# A nanobody against a CheW-like domain-containing protein

The target is a CheW-like domain-containing protein from Candidatus Firestonebacteria.

Target sequence: MIQEKQFSLLLFSISGNKYFIDINFLLEIIPFQAITRLPGSSEKITGITNYRGQIIGVFDLPQILNITEDKDRKNRIIVVKNNKENFGFAVSRVFEVAYINKDDIKKSYGMFTFIASYKGEEIEVLNPAKISQEEK

Starting nanobody: EVQLVESGGGLVQPGGSLRLSCVGSGRNFVLLSVGWYRQAPGQEPEFLARITLGGYATYADSVKGRFTISRDLAKSTVYLQMDYLKPEDTAVYYCNADSSLSDEPAWGQGTQVTVSS

Structure prediction before any mutation:
């Protein structure tokens, strides 16, 4: 039977918390690399880094999501496609792609597009547009 | 655990076109960058093109403007469209999947492209 609609969601973790992001928003997943701090920038921005010769901003996802503990070492930077400029965020681990049926989701708000049920867990799906709307 | 199968090679006349396909297996294949290489007898392998998960493509100067790499994430497939083929393009074409997510690169078996009258 052909599934009418599936989401292809990247499972990753940061500070011990699991999240999804739709892979159609992603440009690349790269190894963690040095991030240059910009004095005076928003607390939600870690800094900048070089992505294939382009300077991109790297957002502080724990700060944006109000995560209070960040014990895990960052191992990857997820690079997100954006209409104006690509951006990144560092994550602890990248696991796998999950294929989620439309029937296994429910509405969410704010920083998340929806909540998906996966392997007995309820996992929030990040809304990349909300990440990139960061100003101060 | 990622396996790659190339297809679409064959015999074509100079000036013709072919589209090669690289079908990947494994749930995480779509996360990997995929490249195309070729090797003619007695030659070193030559990089041709590479595409990331999100479609960022790079090309060797030797094929820029004639070859186009693309991918379909839903079909777990990466394509190499080859236009204006020349006898010098005759080679075995290989795809390769490599990323920071995997310690071991994966290679396909290769597909023969022959450009001849």
């Amino acid at each position: 039977m052909i599934q009418e609609k599936q989401f292809s969601l990247l499972l990753f973790s940061i500070s011990g918390n699991k999240y999804f992001i739709d892979i159609n928003f992603l440009l690349e997943i790269i190894p963690f690399q040095a991030i240059t701090r910009l004095p005076g920038s928003s607390e939600k921005i870690t800094g900048i880094t070089n992505y294939r010769g382009q300077i991109i901003g790297v957002f502080d996802l724990p700060q944006i999501l109000n995560i209070t503990e960040d014990k895990d070492r960052k191992n990857r930077i997820i690079v997100v496609k954006n209409n104006k400029e690509n951006f990144g965020f560092a994550v602890s681990r990248v696991f796998e792609v999950a294929y989620i049926n439309k029937d296994d989701i429910k509405k969410s708000y704010g920083m998340f597009t929806f909540i998906a049920s996966y392997k007995g867990e309820e996992i929030e799906v990040l809304n990349p547009a909300k990440i990139s709307q960061e100003e101060k | 655990e990622v396996q790659l199968v190339e297809s679409g090679g064959g015999l074509v006349q100079p000036g013709g076109s072919l589209r090669l396909s690289c079908v990947g297996s494994g749930r995480n294949f779509v996360l990997l960058s995929v490249g195309w290489y070729r090797q003619a007898p007695g030659q070193e392998p030559e990089f041709l093109a590479r595409i990331t998960l999100g479609g960022y493509a790079t090309y060797a100067d030797s094929v820029k403007g004639r070859f186009t790499i693309s991918r379909d994430l839903a079909k777990s497939t990466v394509y190499l469209q080859m236009d204006y083929l020349k006898p010098e393009d005759t080679a075995v074409y290989y795809c390769n999947a490599d990323s920071s997510l995997s310690d071991e690169p994966a290679w396909g078996q290769g597909t023969q492209v022959t450009v001849s009258s």

Every structure and effect described here comes from computer models, and none has been checked by experiment.

## CDR1 and CDR2 against the target's strands

The first design carries two substitutions, R27V in CDR1 and G54W in CDR2 (numbering runs sequentially along each chain). In the starting nanobody, Arg27 packs against the target's Glu96, and its side chain hydrogen-bonds to the backbone of Val97 and to Tyr118. Its own backbone also bonds to Tyr99. Gly54 has no side chain to offer, but its backbone bonds to the backbone of the target's Leu27 and to Lys81. Relative to the start, the pair is likely to be highly detrimental to binding the target. The model no longer settles on a believable arrangement, so there are no new contacts to read. Valine cannot make the hydrogen bonds of arginine's side chain, and tryptophan puts bulk where there was none. Either could be responsible, and the starting nanobody remains the reference.

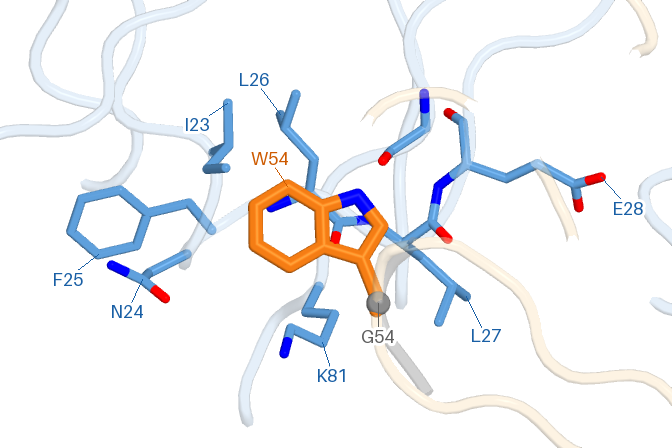
Close-up of G54W laid onto the earlier design's pose, with the old side chain in gray, the new one in orange and target residues including Leu27, Glu28 and Lys81 in blue. Here and below, any dashes link polar atoms that lie close in one sampled model; only those that persist from model to model count as bonds in the text.

The next design makes one CDR2 substitution, Y56R. Tyr56 lies against the target's Leu27 and Arg52. Predicted affinity for the target after Y56R: reduced. The new arginine still covers Leu27 and Arg52, reaches Tyr51, and hydrogen-bonds through its side chain to the backbone of Arg52. But it also sets a positive charge beside the positive charge of Arg52, and the binder's own Arg50 now sits close to that residue too. Repulsion between like charges probably outweighs the added contacts. The starting nanobody stays in place.

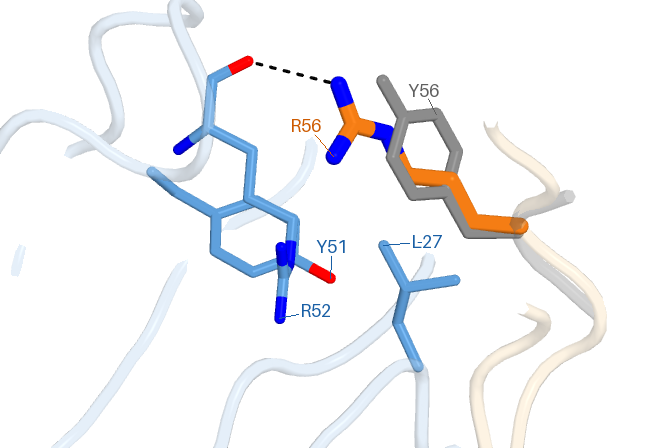
Close-up of Y56R with the target's Leu27, Tyr51 and Arg52.

Back in CDR1, the third design tests L31V. Leu31 packs on the target's Leu10 and Val97. L31V vs. the best design so far: stronger, by the model's estimate. Val31 gives up Leu10 but touches Ile23, Ile29 and Val97, while the neighboring Arg27 gains a salt bridge with Glu96. Some CDR2 contacts disappear, including the hydrogen bond from Thr52's side chain to the backbone of Leu27. A plausible reading is that the smaller side chain suits this greasy patch better while remaining hydrophobic. L31V is carried forward, and later designs build on it.

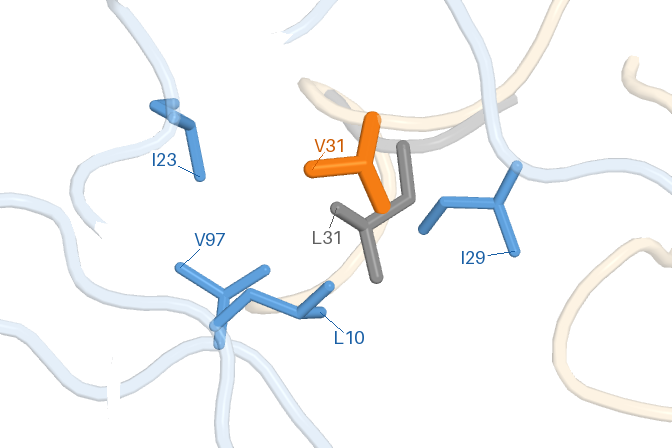
Close-up of L31V with the target's Leu10, Ile23, Ile29 and Val97.

The following design, L53F, enlarges a hydrophobic residue in CDR2. Leu53 packs on the target's Leu26. The thing to know about L53F is that it is predicted to weaken the interaction with the target, and by a large margin. Phe53 actually touches more than leucine did, reaching both Ile23 and Leu26. The one unfavorable change listed is elsewhere, where the binder's Arg27 comes near the target's Lys119, another positive charge. The contacts don't fully explain so large a loss, though the extra bulk of the ring may be poorly accommodated. The design with Val31 is kept.

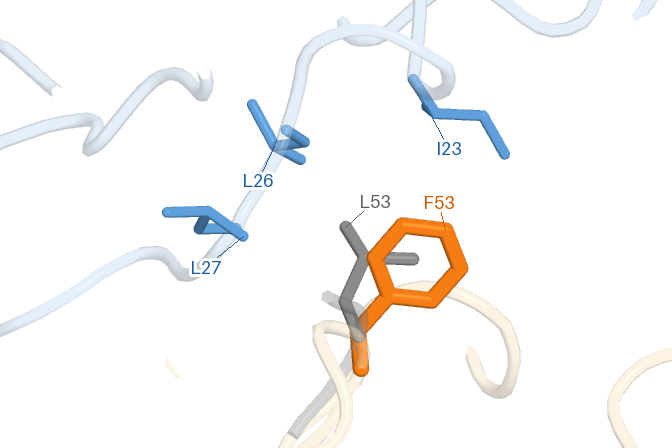
Close-up of L53F with the target's Ile23, Leu26 and Leu27.

Position 53 changes again in the next design, this time with a neighbor: L53N and Y56L. Leu53 still rests on the target's Leu26, and Tyr56 packs on Arg52. Relative to the best design so far, the pair is likely to be strongly detrimental to binding the target. Asn53 merely grazes Ile23, Leu26, Leu27 and Glu28, and Leu56 shifts its packing from Arg52 to Tyr51. Two hydrogen bonds appear nearby, from the side chains of Ser33 to Glu28 and of Thr52 to the backbone of Leu27, without rescuing the prediction. Polar asparagine is probably a poor partner for the hydrophobic Leu26, but the two substitutions cannot be separated. Neither is kept.

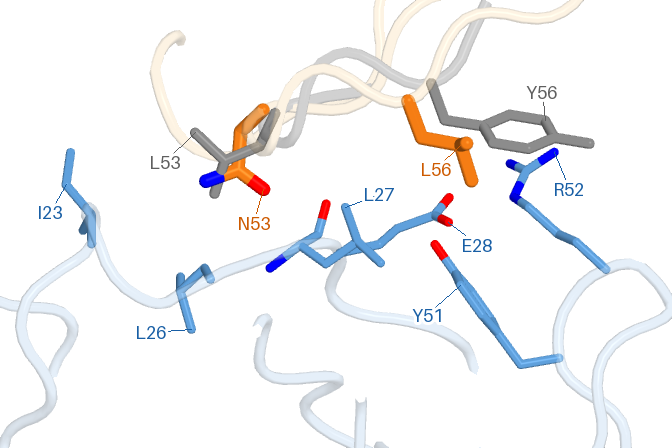
Close-up of L53N and Y56L with target residues including Leu26, Glu28, Tyr51 and Arg52.

## CDR3 and its neighbors

Attention moves to CDR3 with S100I and L101F. Ser100 packs on the target's Ile29 and bonds through its backbone to Arg76, while Leu101 packs on Val94. Predicted affinity for the target after S100I and L101F: improved. Ile100 keeps both of serine's contacts, and Phe101 spreads over Leu10, Val94, Phe95 and Glu96. The larger aromatic side chain likely covers more of this mostly hydrophobic surface, although the pair alone cannot show how much each member contributes. Both are carried forward, joining Val31.

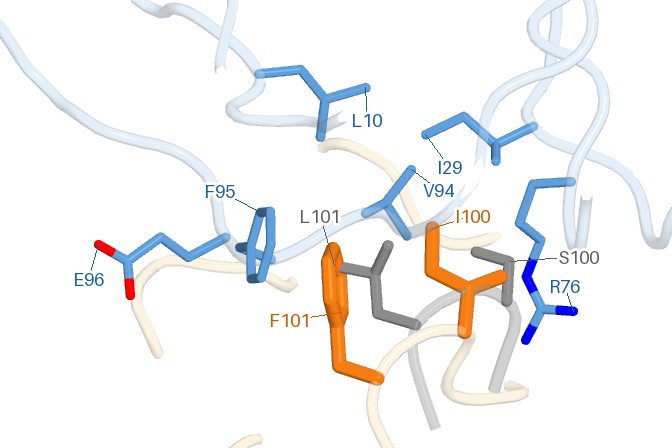
Close-up of S100I and L101F with target residues including Leu10, Ile29, Arg76, Val94 and Phe95.

CDR2 returns with T52N. Thr52 packs on the target's Glu28. T52N vs. the best design so far: much weaker, as modelled. On paper the new residue looks busier: Asn52 hydrogen-bonds through its side chain to the backbone of Leu27, to Glu28 and to Tyr51, and still packs on Glu28. Ser33 picks up a hydrogen bond to Glu28 as well. The contacts therefore don't explain the drop, a reminder that more hydrogen bonds do not guarantee a better prediction. Threonine stays.

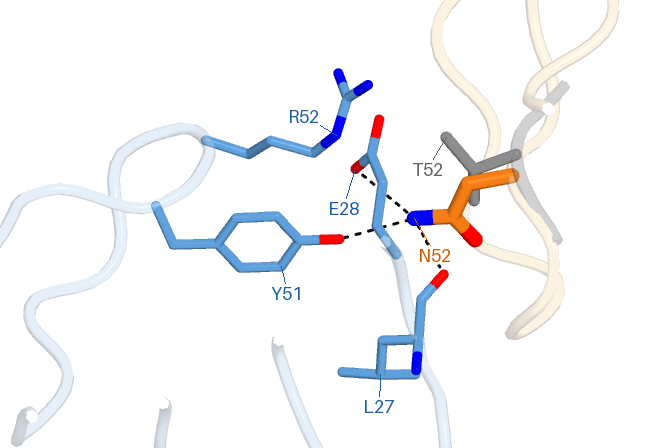
Close-up of T52N with the target's Leu27, Glu28, Tyr51 and Arg52.

The next design pairs a milder change at the same position with one in CDR3: T52S and I100M. Thr52 still packs on Glu28, and Ile100 packs on Ile29 while its backbone bonds to Arg76. The thing to know about this pair is that it is expected to weaken the interaction with the target. Yet Ser52 and Met100 keep the very contacts of the residues they replace. Nothing in the interface accounts for the loss, and it can't be assigned to one substitution. The best design so far is unchanged.

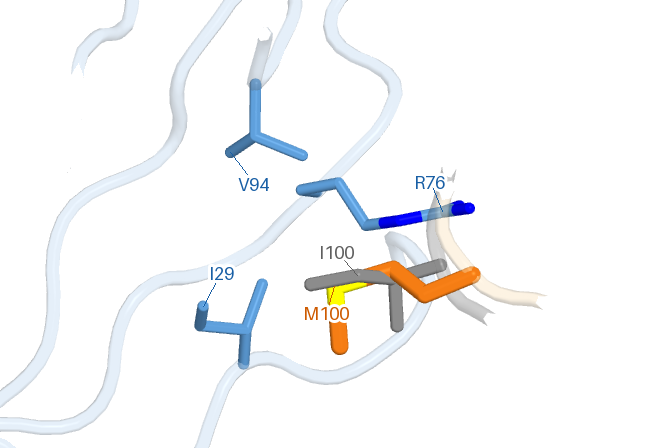
Close-up of I100M with the target's Ile29, Arg76 and Val94.

Both CDR3 positions then change together, as I100S and F101D. Ile100 holds its place on Ile29 and Arg76, and Phe101 covers Leu10, Val94, Phe95 and Glu96. Relative to the best design so far, the pair is likely to be severely detrimental to binding the target. Ser100 only grazes Arg76. Asp101 forms a salt bridge with Arg76, but the broad hydrophobic contact is gone, and in CDR1 Asn28 loses its contacts with Glu96 and Val97. One salt bridge probably cannot repay that much lost packing. The isoleucine and phenylalanine remain.

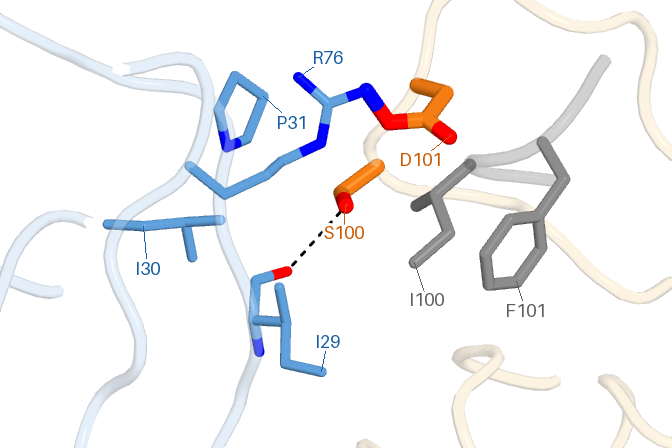
Close-up of F101D and I100S, with the old binder laid onto the new pose and the target's Ile29, Ile30, Pro31 and Arg76.

Another design joins CDR1 to CDR3 with V30Y and F101I. Val30 packs on the target's Ile23 and Val97, and Phe101 spans the four residues from before. Predicted affinity for the target after V30Y and F101I: greatly reduced. Tyr30 keeps Ile23 but loses Val97, and Ile101 keeps only Val94. Isoleucine is hydrophobic but smaller than phenylalanine, so lost coverage is a likely factor, with the share due to Tyr30 unknown. Neither is adopted.

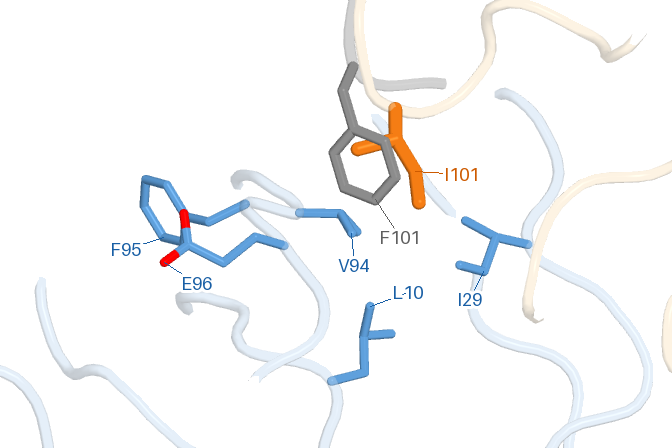
Close-up of F101I with the target's Leu10, Ile29, Val94, Phe95 and Glu96.

## Ser33, Asn28 and the aromatic contact

S33L tests a CDR1 residue with little contact of its own, since Ser33 just grazes the target's Glu28. S33L vs. the best design so far: weaker, according to the model. Leu33 makes only glancing contact with Glu28 and Arg52. Meanwhile Asn28 stops packing on Glu96, and Val30 on Val97. A hydrophobic side chain probably gains little beside two charged residues. Serine is retained.

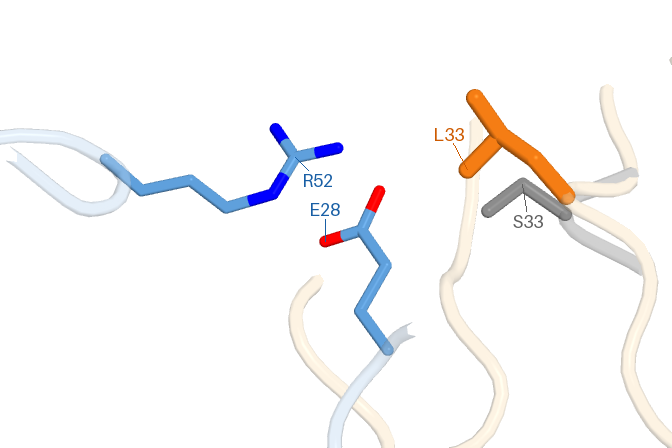
Close-up of S33L with the target's Glu28 and Arg52.

A single substitution, F101Y, now revisits the aromatic position in CDR3, where Phe101 lies across Leu10, Val94, Phe95 and Glu96. The thing to know about F101Y is that it is predicted to weaken the interaction with the target. Tyr101 still packs on Val94 and Phe95, and its side chain gains a hydrogen bond to the backbone of Phe95, but Leu10 and Glu96 are lost. The added hydroxyl probably suits this largely hydrophobic site less well. Phenylalanine holds the position.

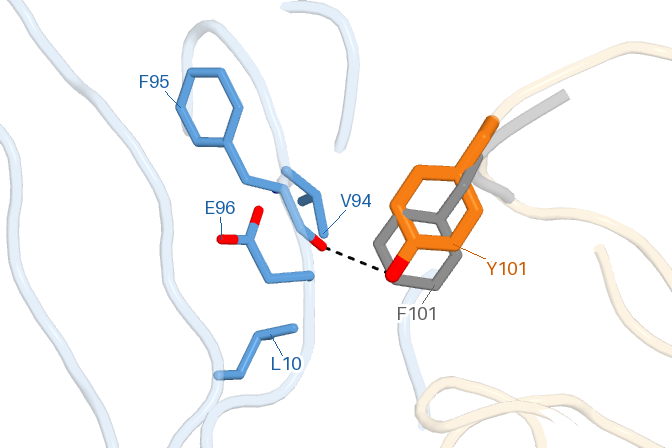
Close-up of F101Y with the target's Leu10, Val94, Phe95 and Glu96.

S33E puts an acid where Ser33 grazes Glu28. Relative to the best design so far, S33E is likely to be highly detrimental to binding the target. Glu33 places its negative charge near that of Glu28, and Val30 again loses Val97. Charge repulsion is the likely reason, and serine stays.

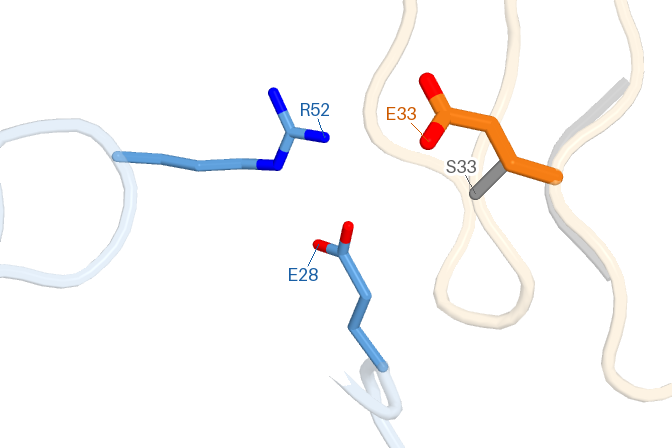
Close-up of S33E with the target's Glu28 and Arg52.

Y56R reappears in the next design, now alongside I100S. Tyr56 packs on the target's Arg52, and Ile100 on Ile29 with its backbone bonded to Arg76. Predicted affinity for the target after Y56R and I100S: greatly reduced. Arg56 packs on Leu27 and Arg52 and bonds to the latter's backbone, but again brings like charges together. Ser100 keeps isoleucine's contacts and adds a side-chain hydrogen bond to the backbone of Ile29. The repeated charge clash at position 56 offers a likely partial reason, though the effect of Ser100 remains unresolved. Both substitutions are dropped.

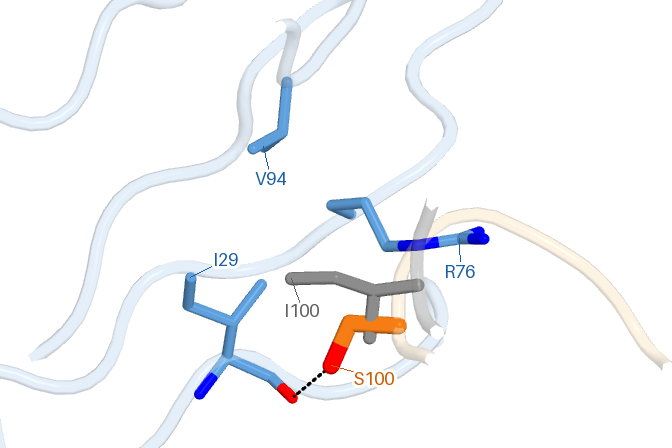
Close-up of I100S with the target's Ile29, Arg76 and Val94.

Two CDR1 substitutions come next, N28T and S33W. Asn28 packs on the target's Glu96 and hydrogen-bonds through its side chain to the backbone of Val97, while Ser33 barely meets Glu28. N28T and S33W vs. the best design so far: much weaker, in the model's view. No trustworthy placement emerges, so there are no contacts to compare. Tryptophan's bulk may be hard to fit at position 33, but the threonine could also contribute. The best design so far stands.

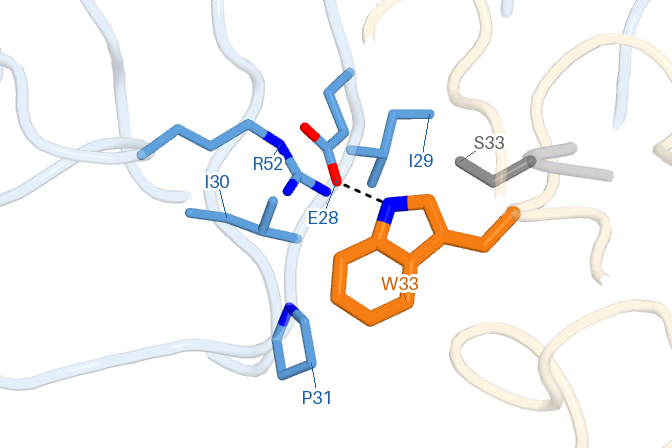
Close-up of S33W with target residues including Glu28, Ile29, Pro31 and Arg52.

N28I then changes position 28 alone, replacing the asparagine that touches Glu96 and the backbone of Val97. The thing to know about N28I is that it is expected to weaken the interaction with the target. Ile28 still packs on Glu96 but cannot make the side-chain hydrogen bond to Val97's backbone. Arg27's backbone also loses Tyr99, and Phe101 loses Val94 and Glu96. The missing polar contact is a likely contributor. Asn28 is kept.

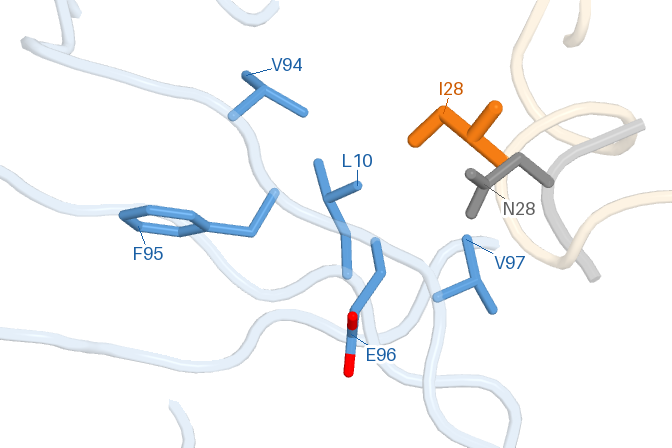
Close-up of N28I with the target's Leu10, Val94, Phe95, Glu96 and Val97.

## What this target wants from a binder

The best design overall is the starting nanobody with L31V, S100I and L101F, and it is predicted to bind better than the start.

Final nanobody: EVQLVESGGGLVQPGGSLRLSCVGSGRNFVVLSVGWYRQAPGQEPEFLARITLGGYATYADSVKGRFTISRDLAKSTVYLQMDYLKPEDTAVYYCNADSIFSDEPAWGQGTQVTVSS

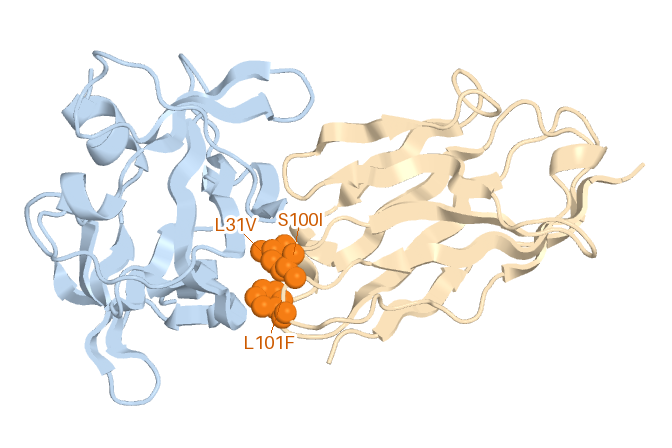
The whole final complex, with the target in pale blue, the binder in pale orange and the side chains that differ from the start as orange spheres.

The predictions favor a hydrophobic core flanked by well-placed polar groups. At binder position 101, phenylalanine suits the surface formed by Leu10, Val94, Phe95 and Glu96. Tyrosine alone is predicted to be worse, and aspartate and isoleucine both appear in poorer pairs. Position 31 favors valine over leucine near Ile23, Ile29 and Val97. Isoleucine at 100 belongs to the best combination, but its separate value is untested.

In CDR1, keep Asn28 for its bond to Val97's backbone, and keep Ser33 small and uncharged beside Glu28. Arg27 makes several polar contacts worth preserving, though its replacement was tried only together with G54W. In CDR2, the models favor Thr52 over asparagine and Leu53 over phenylalanine. Tyr56 is preferred to arginine, which brings positive charge to Arg52. Gly54 is best left alone, with the same caution as Arg27.

Above all, avoid matching charges at Glu28 and Arg52, avoid giving up hydrophobic coverage around Val94 and Phe95 for a single polar contact, and don't judge a substitution by its number of hydrogen bonds.